Side-chain edits at the interface of an antibody Fv and a bacterial protein

The target is a bacterial protein, or possibly one domain of it, annotated as "Signal peptide prediction": MPQFLARTIKLIWASPYTLLGAVVGLLGLATGGGVQRRRGAIEFHGGAVRWLLERVPGIGGAMAMTLGHTILGQTPAALDIAREHEHVHVRQFERWGPLMGPAYVGCSLWLWLCRSGRPYRDNPFEVEAYNHDDCRGPAGHDRA

The starting Fv is: VH: QVQLQESGPGLVKPSETLSLTCTVSGFSVSYGYWHWVRQAPGKGLEWLGVIFEDGRTNYNTPFTSRLTISVDTSKNQFSLKLSSVTAADTAVYYCARDRHFALAHWGQGTLVTVSS VL: EIVLTQSPDFQSVTPKEKVTITCRASQSLGIYLHWYQQKPDQSPKLLIKHTTDLESGIPSRFSGSGSGTDFTLTINSLEAEDAATYYCQQQFESPPTFGQGTKLEIK

Folding the sequences together gives this model.
Amino acid sequence: MPQFLARTIKLIWASPYTLLGAVVGLLGLATGGGVQRRRGAIEFHGGAVRWLLERVPGIGGAMAMTLGHTILGQTPAALDIAREHEHVHVRQFERWGPLMGPAYVGCSLWLWLCRSGRPYRDNPFEVEAYNHDDCRGPAGHDRA
Amino acid sequence: QVQLQESGPGLVKPSETLSLTCTVSGFSVSYGYWHWVRQAPGKGLEWLGVIFEDGRTNYNTPFTSRLTISVDTSKNQFSLKLSSVTAADTAVYYCARDRHFALAHWGQGTLVTVSS
Amino acid sequence: EIVLTQSPDFQSVTPKEKVTITCRASQSLGIYLHWYQQKPDQSPKLLIKHTTDLESGIPSRFSGSGSGTDFTLTINSLEAEDAATYYCQQQFESPPTFGQGTKLEIK
């Protein structure tokens, strides 16, 4: 499969969330934030983006958040330190597409309702991202 | 069992370049974010800079003209070069690895004395 | 640059007592403050990340609290091996910065 076609399919598949992230990011730009492009994702920070991220429930705020091919961060420094972690989520959005939201929420809800773990930290999608930060396994274990 | 170990000369003359190497074991230096932090004798901790997975660097403002951080993937090492040193650069130098957004792994530290 | 101001600079404490160390940031950090312990002639050791998250292998007598600009490290029942210097740290804004340190001694 041509690399251009494969990338286009991934962009379309994740596009509902990329659009949502872009809308939030544009609100951030309109309120004093910034934008940059890194590793094929568009990154937004500050302004309304920071305001919203400070208010993410369940974890006392979020340093950064991924929506499709957009990454939202509170500050440029937060984006720098979270980038590899959030790129795991970019690949999850490329894999799960529109189903990413329901799948993530469903796992968190299951953990909460069954008291079987922490809704964020033990969510399989987050465990994958944190395991990437540890570079577990021999060589080439799931890198973003 | 990620382990970090600093190495380099313990004595450097004023105006010369301080050069240190951090050897990483149990983890590939190609992944993650690698920091240098120093501590003057009897003083607090001072962050010097970081090199990111993609090779970009970010240096603390006082050091932007004098500091270079680089990676040698073939030796699984990253290094620090600080040019034009003075007695004020006498410190214990630590390498550290960023893990889960905090400095979770530290080397043992190496004292570098700048003495005329 | 974000300045982290710790209080007290020094504290001498009787074993088994509760110890409280504070860190005040010059700007809001949300919850993104970390605590380190440094024993004499040793490297710093991460205790707590993101205000409250105890690092693996750290005794449960250590806890953290706070948000925004005011943060607290608490040692509920001080042990002799807890004599060290404690630093708060942030890397939420560039450049990463540390507090000036709090030296903790055993009476």

The site centres on a helical stretch of the target, Asp80 to His85. The heavy chain covers it and reaches Tyr130 and Asp134, while the light chain meets loop residues Gly61, Met63, Gln74 and Thr75. Numbering is sequential along each chain, not by an antibody scheme. Binder residues are marked heavy-chain or light-chain, and other numbered residues are the target's. All structures and binding outcomes here are computational estimates, and none has been measured.

The first trial is heavy-chain p.Tyr33Asn in CDR-H1, where the tyrosine rests against Ile81 and Glu84 and hydrogen-bonds to the backbone of Asp80 and Glu84. Taken alone, this variant is predicted to bind far more tightly than the start, and it becomes the working design. The asparagine only grazes Asp80 and Ile81, while light-chain Gln91 gains contact with Ile81. Perhaps the bulky ring kept the Fv from seating well.

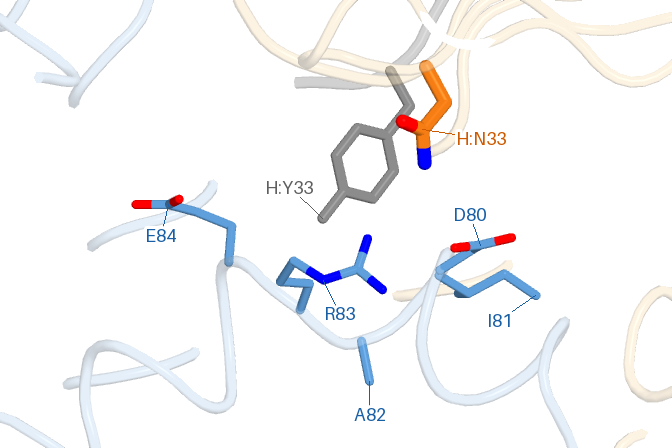
Heavy-chain p.Tyr33Asn, with the old side chain gray, the new one orange and target residues Asp80 to Glu84 blue. Dashes in these pictures mark polar contacts in a single prediction; the discussion ignores those that don't recur across predictions.

Heavy-chain p.His100Tyr replaces a CDR-H3 histidine that lies against Tyr130 and hydrogen-bonds to its backbone. Judged against the working design, it confers greatly diminished predicted binding. The tyrosine touches Ala82, His85, Tyr130 and Asp133 and bonds to Glu86, but the backbone bond disappears and the pose shifts. The larger ring probably cannot fit without moving the binder.

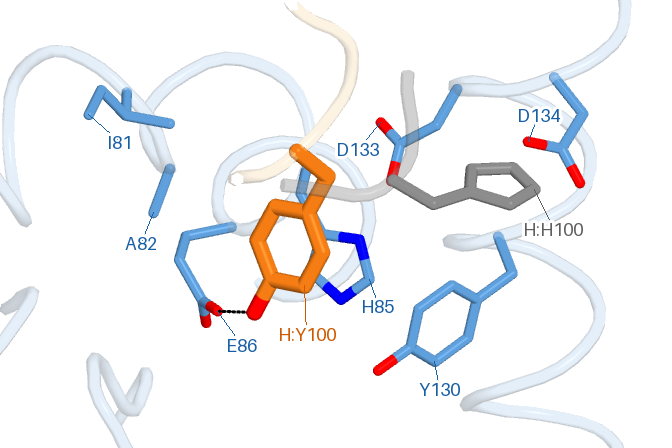
Heavy-chain p.His100Tyr with target His85, Glu86 and Tyr130.

Heavy-chain p.His100Asn puts a small amide in place of that same histidine beside Tyr130. This variant is about level with the working design in computed binding, so the histidine stays. Asparagine keeps both the Tyr130 contact and the backbone bond, suggesting that a compact hydrogen-bonding group matters more than a ring.

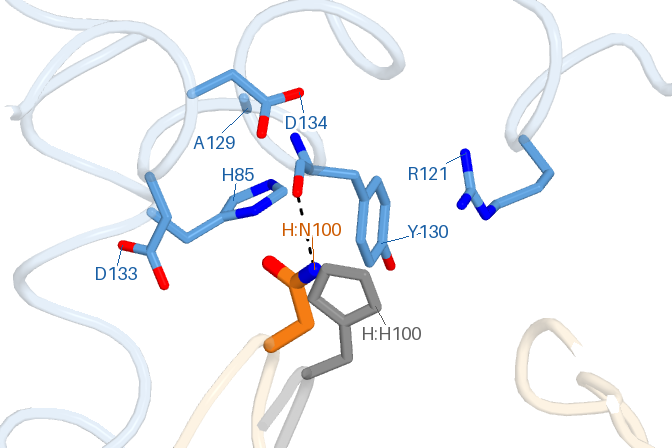
Heavy-chain p.His100Asn with target Tyr130, Asp133 and Asp134.

Heavy-chain p.His100Trp swaps the Tyr130-bonded histidine for an indole. With this edit present, the binder's hold is expected to loosen. Tryptophan touches His85 and Tyr130 without the backbone bond, and heavy-chain Phe101 loses contact with both. The missing bond and crowding of the neighbour are likely causes.

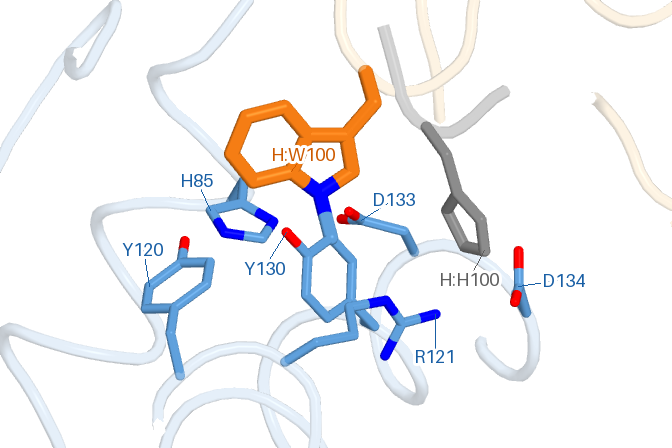
Heavy-chain p.His100Trp with target His85 and Tyr130.

Heavy-chain p.Phe101His edits that neighbour, which nestles among Ile81, Ala82, His85 and Tyr130. On its own, the edit is predicted to make binding much weaker than in the working design. Histidine touches Met63, Ile81 and Ala82 but leaves His85 and Tyr130. This largely nonpolar patch seems to need the larger, greasier ring.

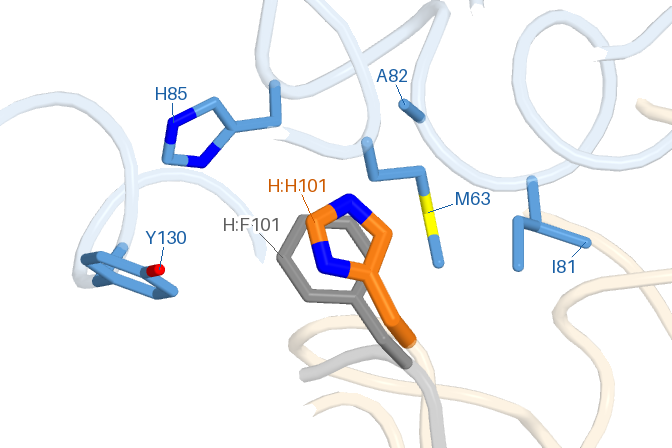
Heavy-chain p.Phe101His with target Ile81, Ala82, His85 and Tyr130.

Heavy-chain p.Arg56Asn removes a CDR-H2 arginine that forms a salt bridge with Asp80, touches Arg38 and lies near Arg83. Relative to the working design, it confers essentially no change in predicted binding and is not kept. The asparagine merely brushes Arg38. Losing the salt bridge may be offset by relief from the nearby positive charges.

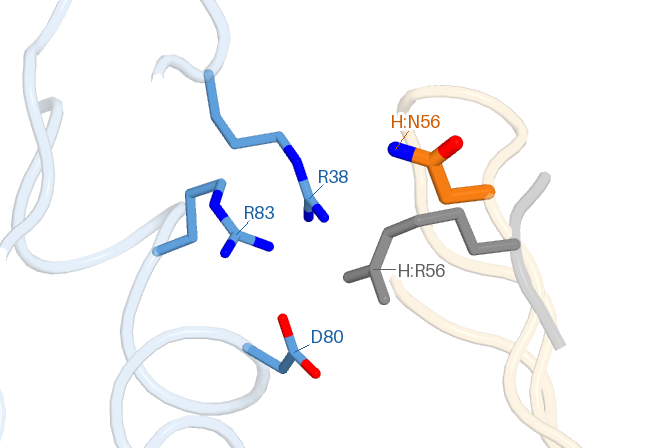
Heavy-chain p.Arg56Asn with target Arg38, Asp80 and Arg83.

Heavy-chain p.Phe52Ser, also in CDR-H2, replaces a ring that leans on Asp80. This variant is modelled as a far weaker binder than the working design. The complex cannot be placed reliably, so there are no new contacts to interpret. The ring may help support the binding arrangement.

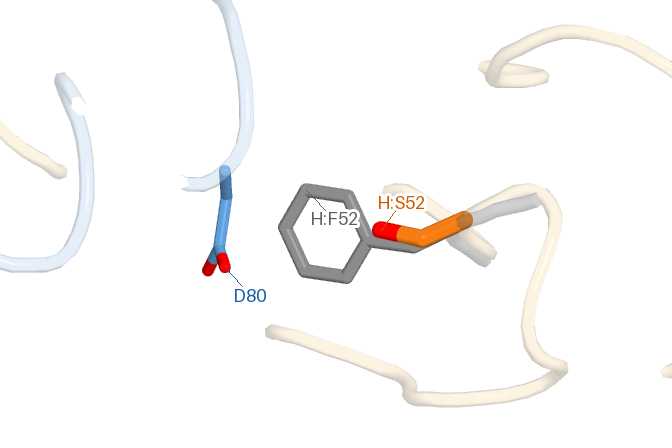
Heavy-chain p.Phe52Ser with target Asp80.

Heavy-chain p.Glu53Trp changes the adjacent glutamate, which pairs with Arg136 but sits near the like-charged Glu84. With the tryptophan present, the hold is predicted to loosen sharply. The indole lies against Arg39, Arg83 and Glu84, and the salt bridge is gone. Bulk apparently makes a poor substitute for a charge pair on so polar a surface.

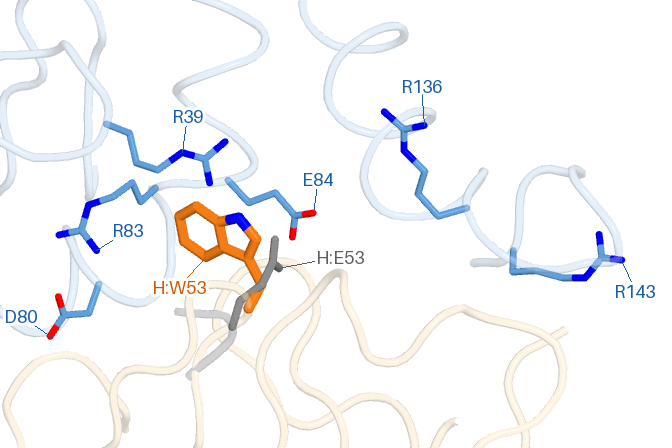
Heavy-chain p.Glu53Trp with target Arg39, Arg83, Glu84 and Arg136.

Light-chain p.Tyr32Ser shortens a CDR-L1 residue that covers Ala62 and Met63 and hydrogen-bonds to the backbone of Gly61 and Met63. Taken alone, the variant is expected to bind about as tightly as the working design, and it is not adopted. Serine retains only the Met63 contact, while heavy-chain Phe101 also reaches Met63. Either the tyrosine's hydrogen bonds add little, or gains elsewhere compensate.

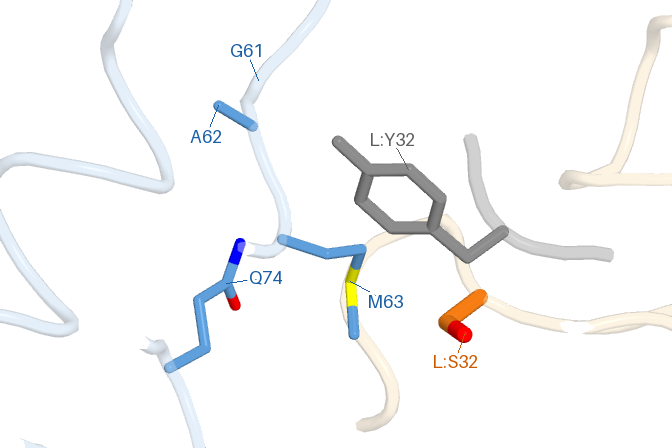
Light-chain p.Tyr32Ser with target Gly61, Ala62 and Met63.

Light-chain p.Phe92Leu alters a CDR-L3 residue that touches Gln74 and Thr75 and bonds to Thr75 through its own backbone. Judged against the working design, it confers improved predicted binding and is carried forward. Leucine keeps the backbone bond and settles against Met63 and Gln74. A branched aliphatic group may fit beside the methionine better than a flat ring does.

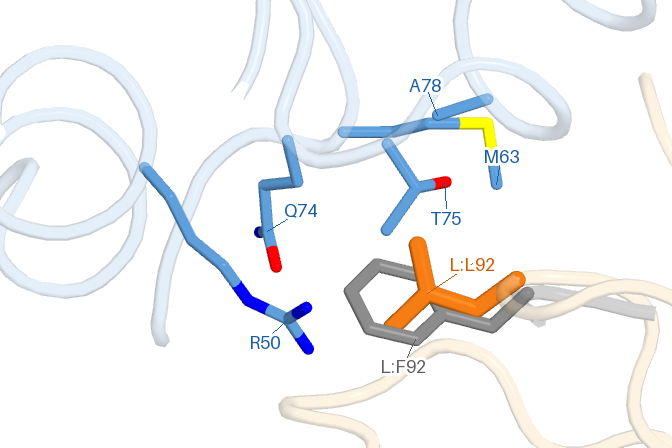
Light-chain p.Phe92Leu with target Met63, Gln74 and Thr75.

Heavy-chain p.Tyr31Thr replaces a CDR-H1 ring lying against Arg136 and Gly137. This variant is a weaker predicted binder than the working design. Threonine makes no consistent contact with the target, probably because it is too short to reach.

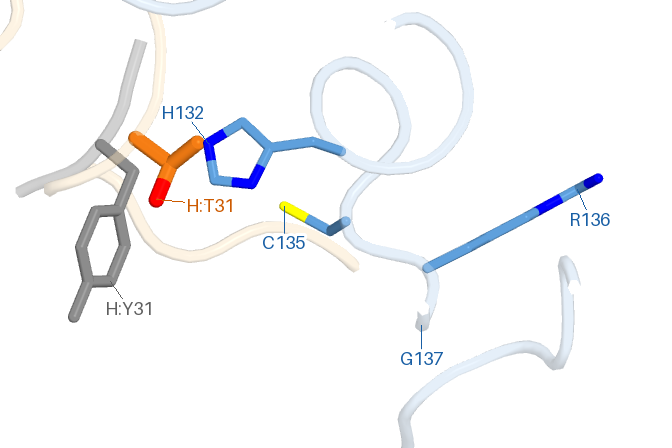
Heavy-chain p.Tyr31Thr with target Arg136 and Gly137.

Light-chain p.Tyr32Phe removes just the hydroxyl from the tyrosine bonded to the Gly61 and Met63 backbone. Provided this edit is present, the hold is predicted to tighten, and it joins the working design. The ring covers Gly61, Ala62 and Met63, and heavy-chain Arg97 gains a salt bridge with Asp133. Together with the serine result, this suggests that the ring is useful, while the hydroxyl's bonds do not repay the cost of stripping away its water.

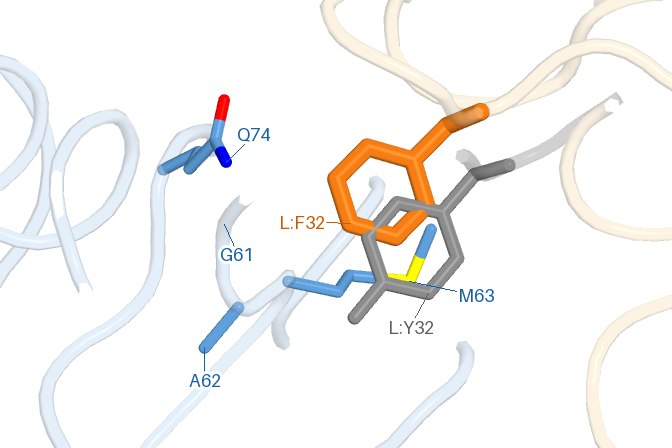
Light-chain p.Tyr32Phe with target Gly61, Ala62 and Met63.

Light-chain p.Leu92Pro replaces the adopted leucine, now touching Gln74 and bonded through its backbone to Thr75. By itself, the edit is computed to make binding far weaker than in the working design. Proline keeps that bond but trades Gln74 for Met63, and the heavy chain loses its Asp133 salt bridge and a backbone bond to Gly137. Proline's rigidity may reshape the loop, with effects across the interface.

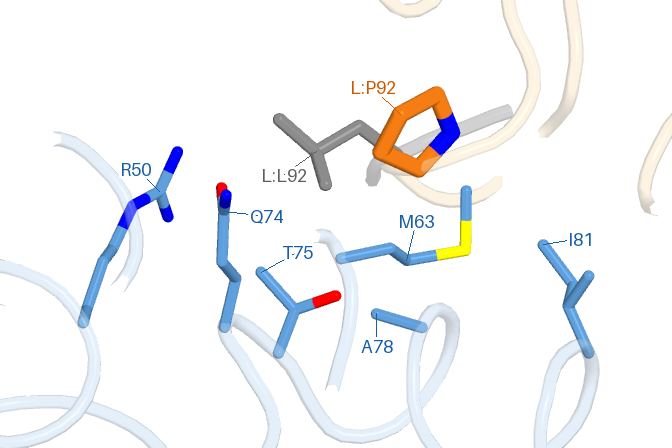
Light-chain p.Leu92Pro with target Met63, Gln74 and Thr75.

Heavy-chain p.Phe27Leu changes a CDR-H1 ring resting on Gly137 and Pro138. Compared with the working design, it confers diminished predicted binding. Leucine touches Cys135 instead, heavy-chain Ser28 loses its backbone bond to Gly137, and heavy-chain Tyr31 and heavy-chain Glu53 both leave Arg136. The ring plausibly keeps this target segment aligned with the binder.

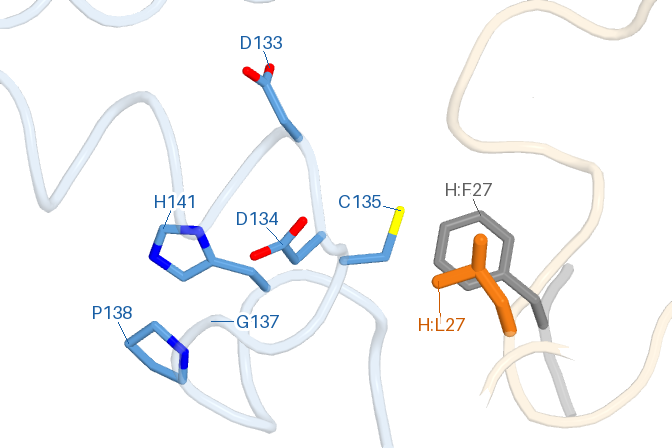
Heavy-chain p.Phe27Leu with target Cys135, Gly137 and Pro138.

Heavy-chain p.Tyr31Asp puts an acid where the tyrosine lies along Arg136. This variant is predicted to be a much weaker binder than the working design. The aspartate pairs with Arg143 rather than Arg136, and CDR-H1 loses contacts with Gly137 and Pro138. As with threonine, losing the ring seems costly, and the new salt bridge does not make up for it.

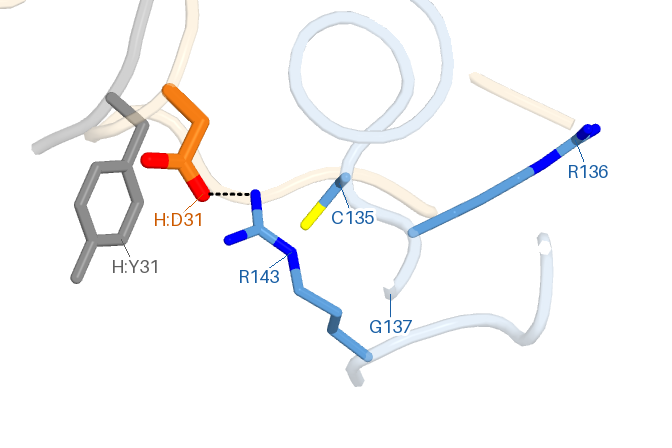
Heavy-chain p.Tyr31Asp with target Arg136, Gly137 and Arg143.

Light-chain p.Gln91Asp edits the CDR-L3 glutamine that touches Ile81. With the aspartate in place, the hold is expected to loosen. The Ile81 contact survives, but heavy-chain Phe27 loses Pro138 and light-chain Phe32 loses Gly61. A charge beside a hydrophobic side chain is probably unfavorable.

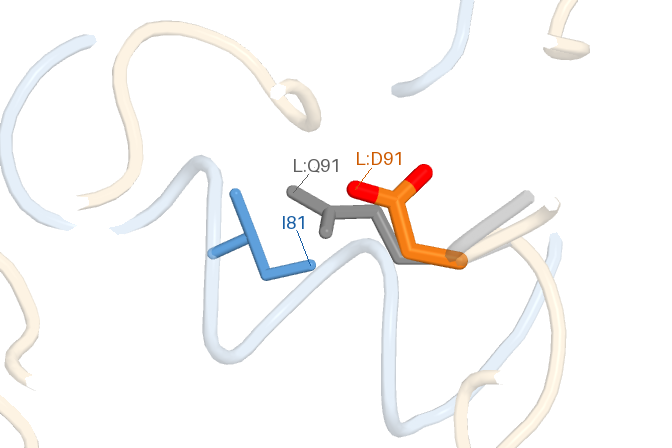
Light-chain p.Gln91Asp with target Ile81.

Heavy-chain p.Phe52Arg replaces the ring against Asp80 with a positive side chain. Taken alone, this variant is predicted to bind less tightly than the working design. Arginine touches Asp80 and forms a salt bridge with it, but CDR-H1 loses its Pro138 contact and its backbone bond to Gly137. Heavy-chain Arg56 already pairs with Asp80, so more charge may add little, and the serine result also points to a need for the ring.

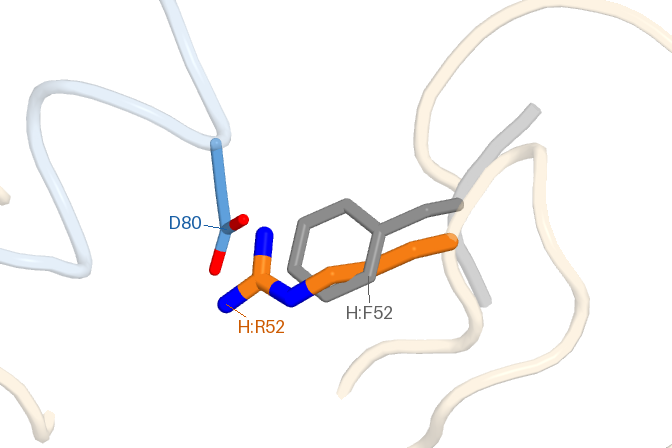
Heavy-chain p.Phe52Arg with target Asp80.

The best design overall combines heavy-chain p.Tyr33Asn with light-chain p.Tyr32Phe/p.Phe92Leu. It has a confidently modelled interface and is predicted to bind far better than the start.

Its sequence is: VH: QVQLQESGPGLVKPSETLSLTCTVSGFSVSYGNWHWVRQAPGKGLEWLGVIFEDGRTNYNTPFTSRLTISVDTSKNQFSLKLSSVTAADTAVYYCARDRHFALAHWGQGTLVTVSS VL: EIVLTQSPDFQSVTPKEKVTITCRASQSLGIFLHWYQQKPDQSPKLLIKHTTDLESGIPSRFSGSGSGTDFTLTINSLEAEDAATYYCQQQLESPPTFGQGTKLEIK

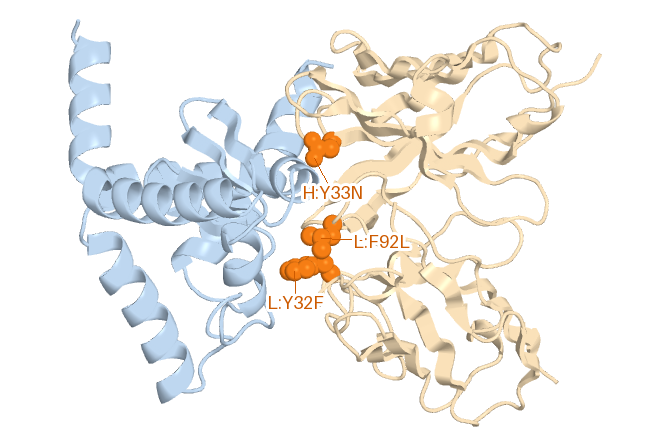
The whole final complex, with the target pale blue, the binder pale orange and the side chains that differ from the start as orange spheres.

For this target, the predictions favor aromatic rings at heavy-chain 101 against the Ile81 and Tyr130 patch, heavy-chain 52 against Asp80, and heavy-chain 27 and 31 along Arg136 to Pro138. They favor a compact hydrogen-bonding residue, histidine or asparagine, at heavy-chain 100, a small asparagine over tyrosine at heavy-chain 33, and glutamate at heavy-chain 53 facing Arg136. Near Met63 they prefer nonpolar side chains, phenylalanine at light-chain 32 and leucine at light-chain 92, with a neutral residue at light-chain 91 beside Ile81. They disfavor large rings at heavy-chain 53 and 100, proline at light-chain 92, and trading a well-placed ring for a salt bridge.